User: What chemical problem does this site on bacterial acyl carrier protein pose for an antibody Fv?

Expert: The site is largely helical and crowded with glutamates and aspartates, with hydrophobic side chains among them. A binder has to cover the greasy patches while compensating the carboxylates for any water they lose. All structures and outcomes discussed here are model predictions, unverified by experiment.

User: These are the sequences, numbered sequentially along each chain and not by an antibody scheme.

Target: MGTEILAIRVKRVISEVLGVPEYEVTDEAIFVEDLGADSLDIVELVMALEEEFDHDVPENSLADLRTVGDVVNYLTSHKDSL

Starting Fv: VH: EVKLLESGPGLVQPSQTLSLTCTVSGFSLSRREVSWVRQPPGKGLEWIAAIKWDGDKKYNSALKSRLSINRDTSKSQVFLKMNSLQTEDTAIYFCTRRKGLSQFDYWGPGTMVTVSS VL: DIQMTQSPPSLSASLGDKVTITCQASQDIKRYLAWYQQKPGKAPRQLIRYALLLELGTPSRFSGSGSGRDFSFSISNVASEDIASYYCLQIRSGYTFGAGTKLEIK

Predicted structure:
């Protein structure tokens, strides 16, 4: 899967889980400040992404995922990780 | 503070058209989906219709031919019309906000609609 | 359309009991299921989202589990404030509530 297609899928999941318009889900968007996510929203989003991409996200990685771009970059760089 | 409040006619006669209004505050209709859910007295909850952030509409397939949902985003209002009312349409009608894939997080107090001749 | 079969339709429990309510979907809904509590005369209140995540303010004695088509909701140590009707809701495709379970304390 190409990087651009992965980013589109990630942003669609974010839009669906958080209930925000797709046009607001930019790479620069901050989950809490810009998209209104609380801590439970972030847990739900991570679980939804893990199911969508069949890829576990370690708990200690969550603190580094502040923006949509952070998530896209994480998944892009880890999609083939073992 | 997120709030939703339903308003409607209370009593209507069979074959008439129901018109309900949900007035919202604390969020924008251009950013959140709102649904209508009804509950006949002593019975369970039934989802009726939704209008999404982009204006797309969804209807309960069993009721679709009688339903129309619309909104006025500048007035923060969602409207539900239901044609050809029958006594079985007697229910409390709630509006509620969808927050995402798995939840309706805020609900109005509901408005009772009685369909009786 | 996705059908939701919720059972039992009613429960009678003593204080301190553990009770379990189930919902079965007619097709795979992943974890796109929520659990609601409704007290008489009130709007429903969401207790659990995504099948297993407790909402803020939901007591830890409540729990949910399951994925796919089979889901469970449990109350450990039932208290008098738990007298209510409980509903599951699927949101994978359209929106379908279960028929509800009325919990009474004997």
């Amino acid at each position: 899967m190409g990087t651009e297609i992965l980013a589109i899928r990630v942003k669609r999941v974010i839009s669906e889980v958080l209930g925000v318009p797709e046009y607001e889900v930019t790479d620069e968007a901050i989950f809490v400040e810009d998209l209104g996510a609380d801590s439970l929203d972030i847990v739900e989003l991570v679980m939804a992404l893990e199911e969508e991409f069949d890829h576990d996200v370690p708990e200690n990685s969550l603190a580094d995922l502040r923006t949509v771009g952070d998530v896209v970059n994480y998944l892009t760089s880890h999609k083939d990780s073992l | 503070e997120v709030k939703l409040l339903e308003s409607g006619p209370g009593l209507v006669q069979p074959s008439q058209t129901l018109s309900l209004t949900c007035t919202v505050s604390g969020f924008s209709l251009s950013r959140r989906e709102v649904s209508w859910v009804r509950q006949p007295p002593g019975k369970g909850l039934e989802w009726i219709a939704a209008i999404k952030w982009d204006g797309d509409k969804k209807y309960n397939s069993a009721l679709k031919s009688r339903l129309s949902i619309n909104r006025d985003t500048s007035k923060s209002q969602v409207f539900l019309k239901m044609n050809s009312l029958q006594t079985e349409d007697t229910a409390i009608y709630f509006c509620t906000r969808r927050k995402g894939l798995s939840q309706f997080d805020y609900w109005g107090p509901g408005t009772m609609v009685t369909v009786s001749s | 359309d996705i059908q939701m079969t919720q059972s039992p339709p009613s429960l009678s429990a003593s204080l301190g009991d553990k009770v379990t309510i189930t919902c079965q979907a007619s097709q795979d809904i992943k974890r796109y299921l929520a659990w609601y509590q409704q007290k008489p005369g009130k709007a429903p209140r969401q207790l659990i989202r995504y099948a297993l995540l407790l909402e803020l303010g939901t007591p830890s004695r409540f729990s949910g589990s399951g994925s796919g088509r089979d889901f469970s909701f449990s109350i450990s140590n039932v208290a008098s404030e738990d007298i209510a009707s409980y509903y599951c809701l699927q949101i994978r495709s359209g929106y379908t509530f279960g028929a509800g379970t009325k919990l009474e304390i004997k």

The starting Fv is the first baseline. One mutant has E to A at light-chain position 55, in CDR-L2, where the glutamate grazes target L40. Briefly, what happens to binding?

Expert: The prediction is that it suffers. Alanine still grazes L40, and heavy-chain K99 gains a hydrogen bond to the backbone of target G36. These contacts do not explain the loss.

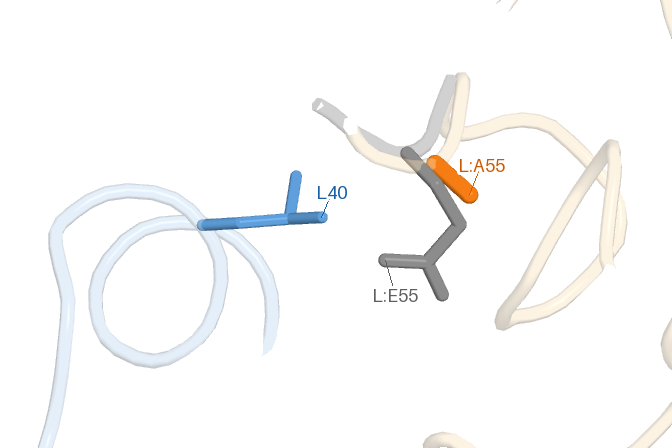
E to A at light-chain position 55 beside target L40, with the old side chain gray, the new one orange and target residues blue. These views use one predicted model apiece and draw its polar contacts as dashes; the text follows the consensus of the predictions, so the two can differ.

User: Take three heavy-chain substitutions together: W to F at position 53, R to V at 98 and L to P at 101. W53 rests on target P21 and Y23, and R98 brushes target E16. L101 lies against target E16 and V17, with a backbone-to-backbone hydrogen bond to E16. Where does this mutant stand?

Expert: Far behind the baseline in predicted binding, with no reliable placement on the target. Proline lacks an amide hydrogen and could disrupt that backbone pairing, but no substitution can be singled out.

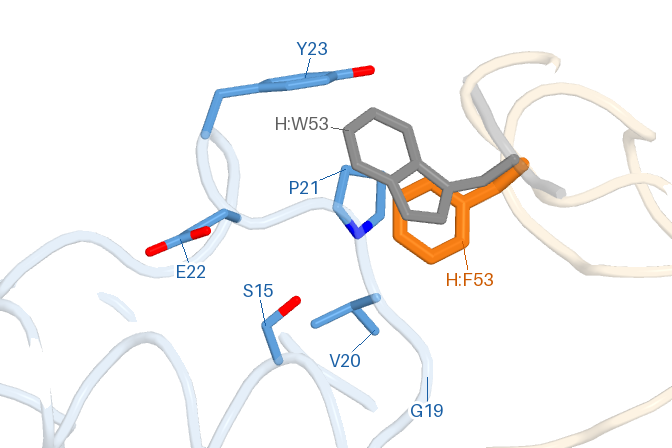
W to F at heavy-chain position 53, near target P21, E22 and Y23.

User: Light-chain L54 has only marginal contact with target L40. Should L to F at position 54 be avoided?

Expert: Yes, predicted binding drops, and the docking becomes uncertain. So slight a contact explains little; perhaps the larger ring disturbs CDR-L2.

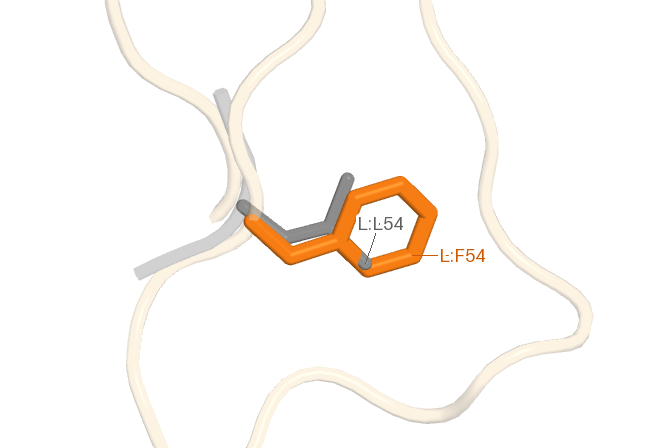
L to F at light-chain position 54, with no target residue close enough to show.

User: Heavy-chain R31 lies on target P21 and forms a salt bridge with target E24. Light-chain L52 touches target M47, and light-chain L56 skims target L40. Does combining R to Y at position 31, L to F at 52 and L to R at 56 enhance affinity?

Expert: No, predicted affinity is greatly diminished, and no convincing complex emerges. Tyrosine cannot keep the salt bridge, though the light-chain substitutions may also contribute.

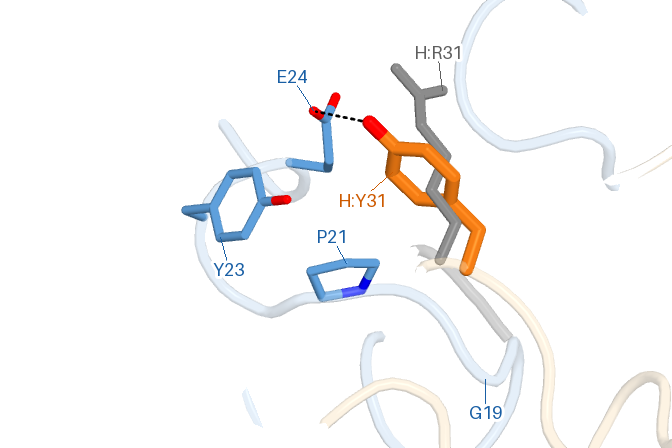
R to Y at heavy-chain position 31, near target P21, Y23 and E24.

User: Does R to L at heavy-chain position 31 alone, at that same contact with target P21 and E24, do anything to binding?

Expert: Yes, it is expected to weaken it, and the model cannot settle on a pose. Leucine, like tyrosine, offers surface for P21 but no charge for E24, which suggests the charge matters.

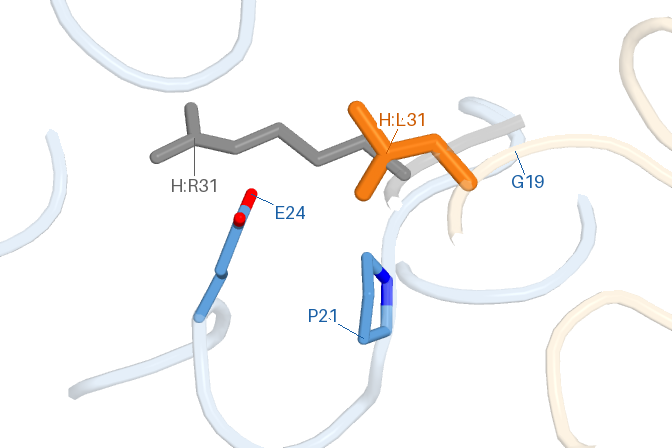
R to L at heavy-chain position 31, near target P21 and E24.

User: Light-chain R49, a framework residue, leans on target L40 and makes salt bridges with target D41 and E44. In short, how does R to Q at position 49 affect binding?

Expert: It severely impairs predicted binding and leaves the arrangement unresolved. Shorter, neutral glutamine probably cannot stand in for a guanidinium spanning neighboring carboxylates.

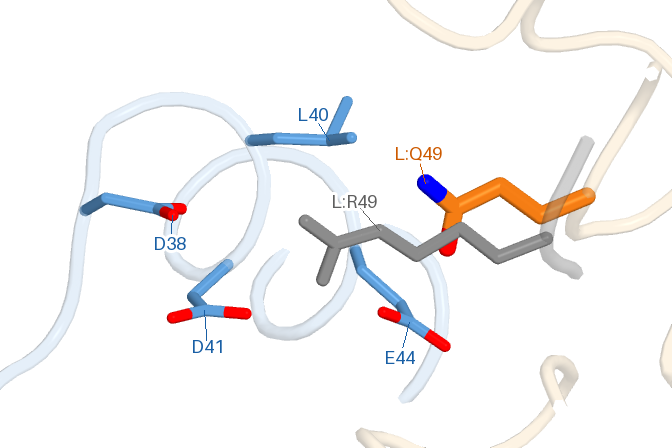
R to Q at light-chain position 49, near target L40, D41 and E44.

User: Where does E to L at light-chain position 55, the glutamate grazing target L40, stand relative to the baseline?

Expert: Behind it, by prediction, and without a dependable pose. Both small and large nonpolar replacements lose, so the glutamate may support its own loop, although the target contacts offer no explanation.

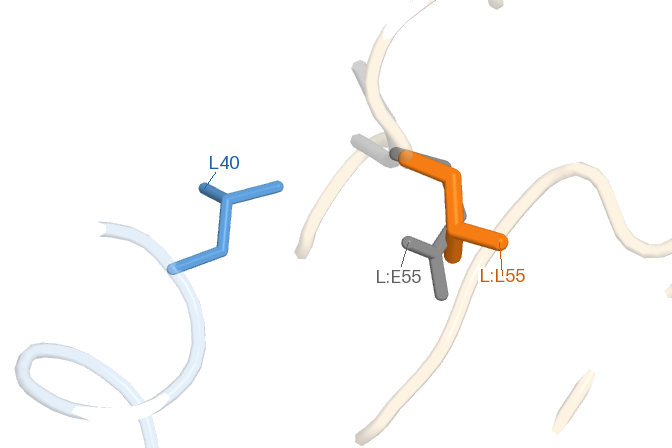
E to L at light-chain position 55, beside target L40.

User: Light-chain K30, in CDR-L1, lies against target E51. Is K to F at position 30 something to avoid?

Expert: Yes, computed binding falls sharply, and the Fv finds no clear position. A phenyl ring likely suits this acidic edge much less than a flexible, positive lysine.

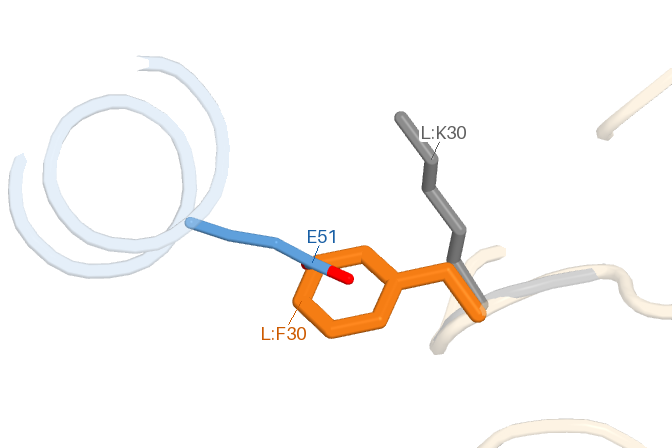
K to F at light-chain position 30 near target E51, with the mutant overlaid on the baseline pose.

User: Heavy-chain S102, in CDR-H3, hydrogen-bonds to target E44. Does S to K at position 102 raise affinity?

Expert: No, modelled affinity is much lower, with no trustworthy docking. Although the charge complements E44, lysine may be too long for a spot that light-chain R49 already crowds.

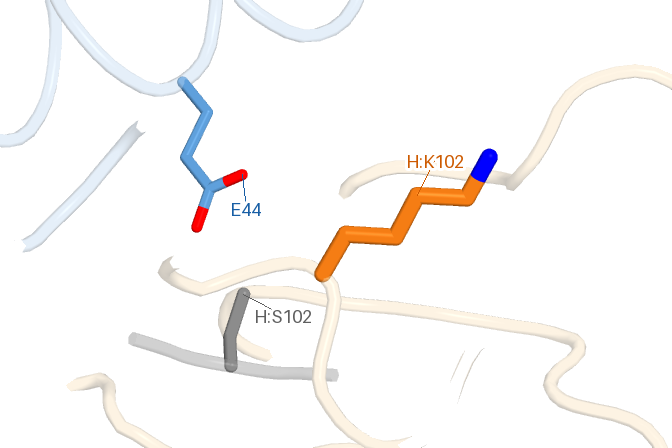
S to K at heavy-chain position 102 near target E44, with the mutant overlaid on the baseline pose.

User: Consider W to Y at heavy-chain position 53, with Y to R at light-chain position 32 and Y to H at light-chain position 50. W53 covers target P21 and Y23, while Y32 has no stable contact. Y50 lies over target E44, M47 and A48 and hydrogen-bonds to target E51. Does binding change?

Expert: Yes, it is predicted to strengthen, and this mutant becomes the baseline. Heavy-chain Y53 keeps the P21 contact. Light-chain R32 adds a salt bridge to E51, and light-chain H50 hydrogen-bonds to E44 and E51 while still touching M47. Better pairing of the carboxylates plausibly helps, but the credit belongs to the set.

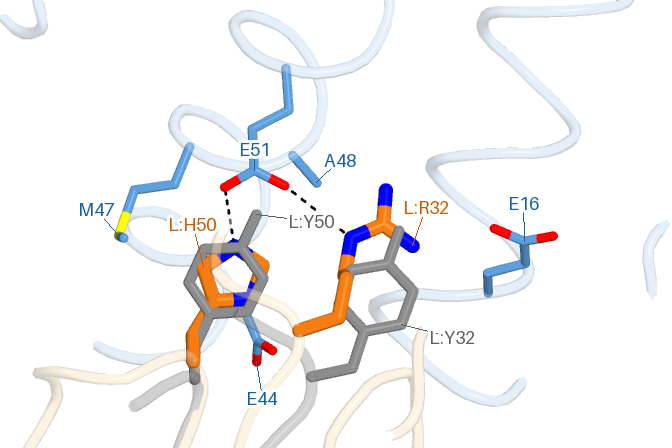
Y to H at light-chain position 50 and Y to R at light-chain position 32, near target E44, M47 and E51.

User: In this baseline, light-chain R31 forms a salt bridge with target E51. Briefly, R to Y at position 31 and binding?

Expert: Predicted binding improves, so the tyrosine is carried forward. Its ring packs against target M47 and E51. With light-chain R32 and H50 already serving E51, covering the methionine is probably worth more than another charge.

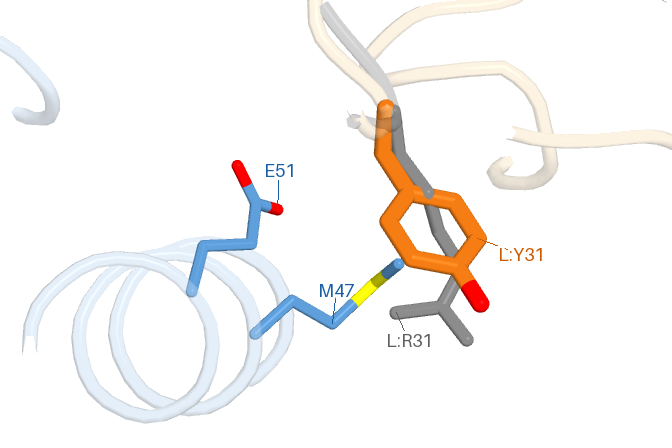
R to Y at light-chain position 31, near target M47 and E51.

User: Heavy-chain K99 now shares a backbone hydrogen bond with target G19, and heavy-chain S102 only brushes target E44. Light-chain L53 nestles among target L40, V43, E44 and M47. Where does a mutant with K to V at position 99, S to N at 102 and L to Y at 53 stand?

Expert: Far behind the baseline in the predictions, with no well-defined complex. Tyrosine could overfill the leucine's hydrophobic niche, but the CDR-H3 substitutions may matter as much.

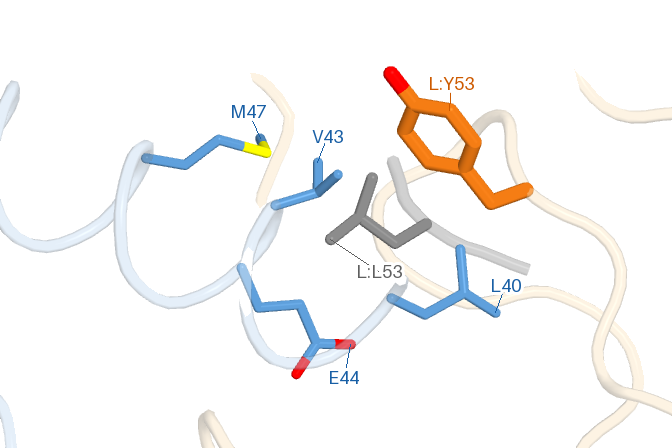
L to Y at light-chain position 53, near target L40, V43, E44 and M47.

User: Heavy-chain R32 hydrogen-bonds to the backbone of target L18 and G19. Should R to K at position 32 be avoided?

Expert: No, it boosts predicted binding and joins the baseline. Lysine keeps only the G19 bond, while heavy-chain Q103 gains a hydrogen bond to target E44. The slimmer cation may let neighboring CDR-H3 settle more favorably.

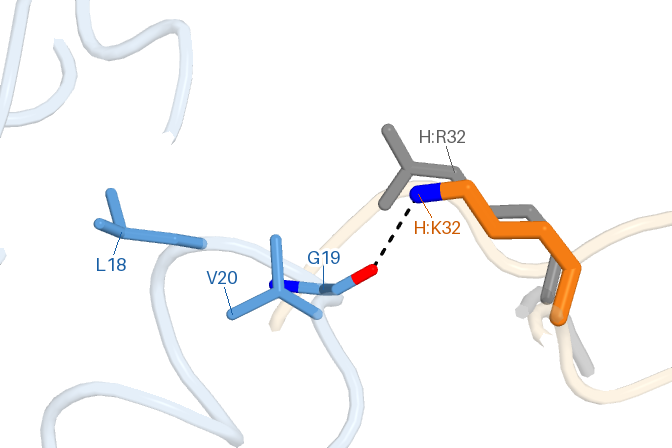
R to K at heavy-chain position 32, near target L18, G19 and V20.

User: Heavy-chain K99 makes only glancing contact with target L18 and G19 in this baseline. Does K to N at position 99 enhance affinity?

Expert: No, expected affinity drops steeply, and the pose becomes unreliable. Those faint contacts cannot account for it. Lysine pairs with target D41 in the starting design, and both asparagine and the earlier valine remove its charge, so electrostatic attraction may be involved.

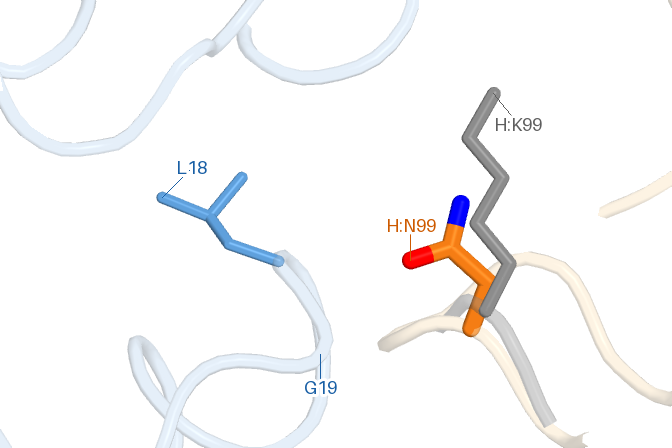
K to N at heavy-chain position 99 near target L18 and G19, with the mutant overlaid on the baseline pose.

User: Heavy-chain S30 sits at the fringe of target P21 and Y23. Does S to D at position 30 do anything at all?

Expert: Not really; predicted binding is about the same, and the baseline keeps serine. Aspartate is equally peripheral, so its charge probably stays in water.

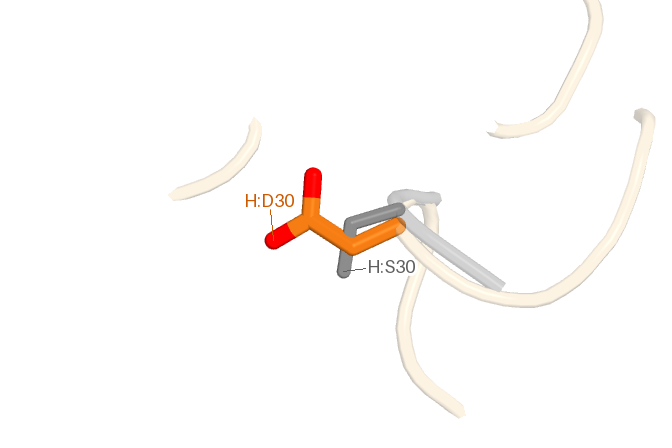
S to D at heavy-chain position 30, with no target residue close enough to show.

User: Which design is best overall?

Expert: The one with heavy-chain K32 and Y53 and light-chain Y31, R32 and H50. It is predicted to bind far better than the start, with a confidently modelled interface.

Final Fv: VH: EVKLLESGPGLVQPSQTLSLTCTVSGFSLSRKEVSWVRQPPGKGLEWIAAIKYDGDKKYNSALKSRLSINRDTSKSQVFLKMNSLQTEDTAIYFCTRRKGLSQFDYWGPGTMVTVSS VL: DIQMTQSPPSLSASLGDKVTITCQASQDIKYRLAWYQQKPGKAPRQLIRHALLLELGTPSRFSGSGSGRDFSFSISNVASEDIASYYCLQIRSGYTFGAGTKLEIK

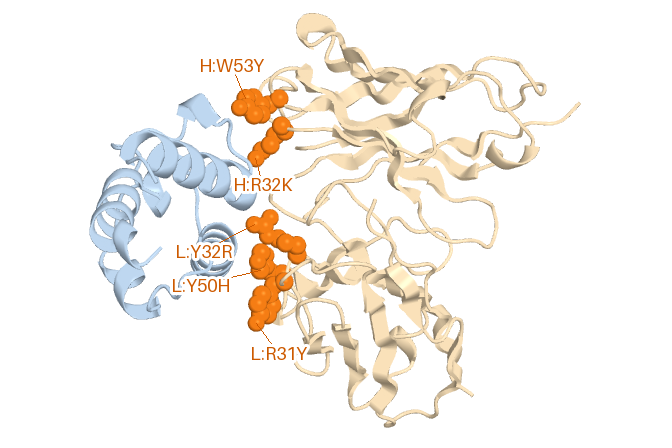
The final complex, with the target pale blue, the binder pale orange and side chains that differ from the start as orange spheres.

User: What does this target want from a binder?

Expert: The predictions favor well-placed cations and hydrogen-bond donors around a hydrophobic center. In the light chain, R49 pairs with target D41 and E44, R32 with E51, and K30 with D54, while H50 links E44 and E51. Light-chain L53 supplies an aliphatic fit among target L40, V43 and M47, and Y31 adds aromatic cover over M47.

In the heavy chain, the predictions favor positive R31 for target E24, lysine at 32 for the G19 backbone, and an aromatic Y53 over P21 and Y23. Heavy-chain R98 and L101 hold the backbone of target E16, and Q103 bonds to E44.

They disfavor removing the charge at light-chain 30, 49 or 55 or heavy-chain 31 or 99, and adding bulk at light-chain 54 or heavy-chain 102. Positive charge appears to pay where it has room and a partner that needs it; beside the already well-paired E51, a ring that reaches M47 is predicted to do better.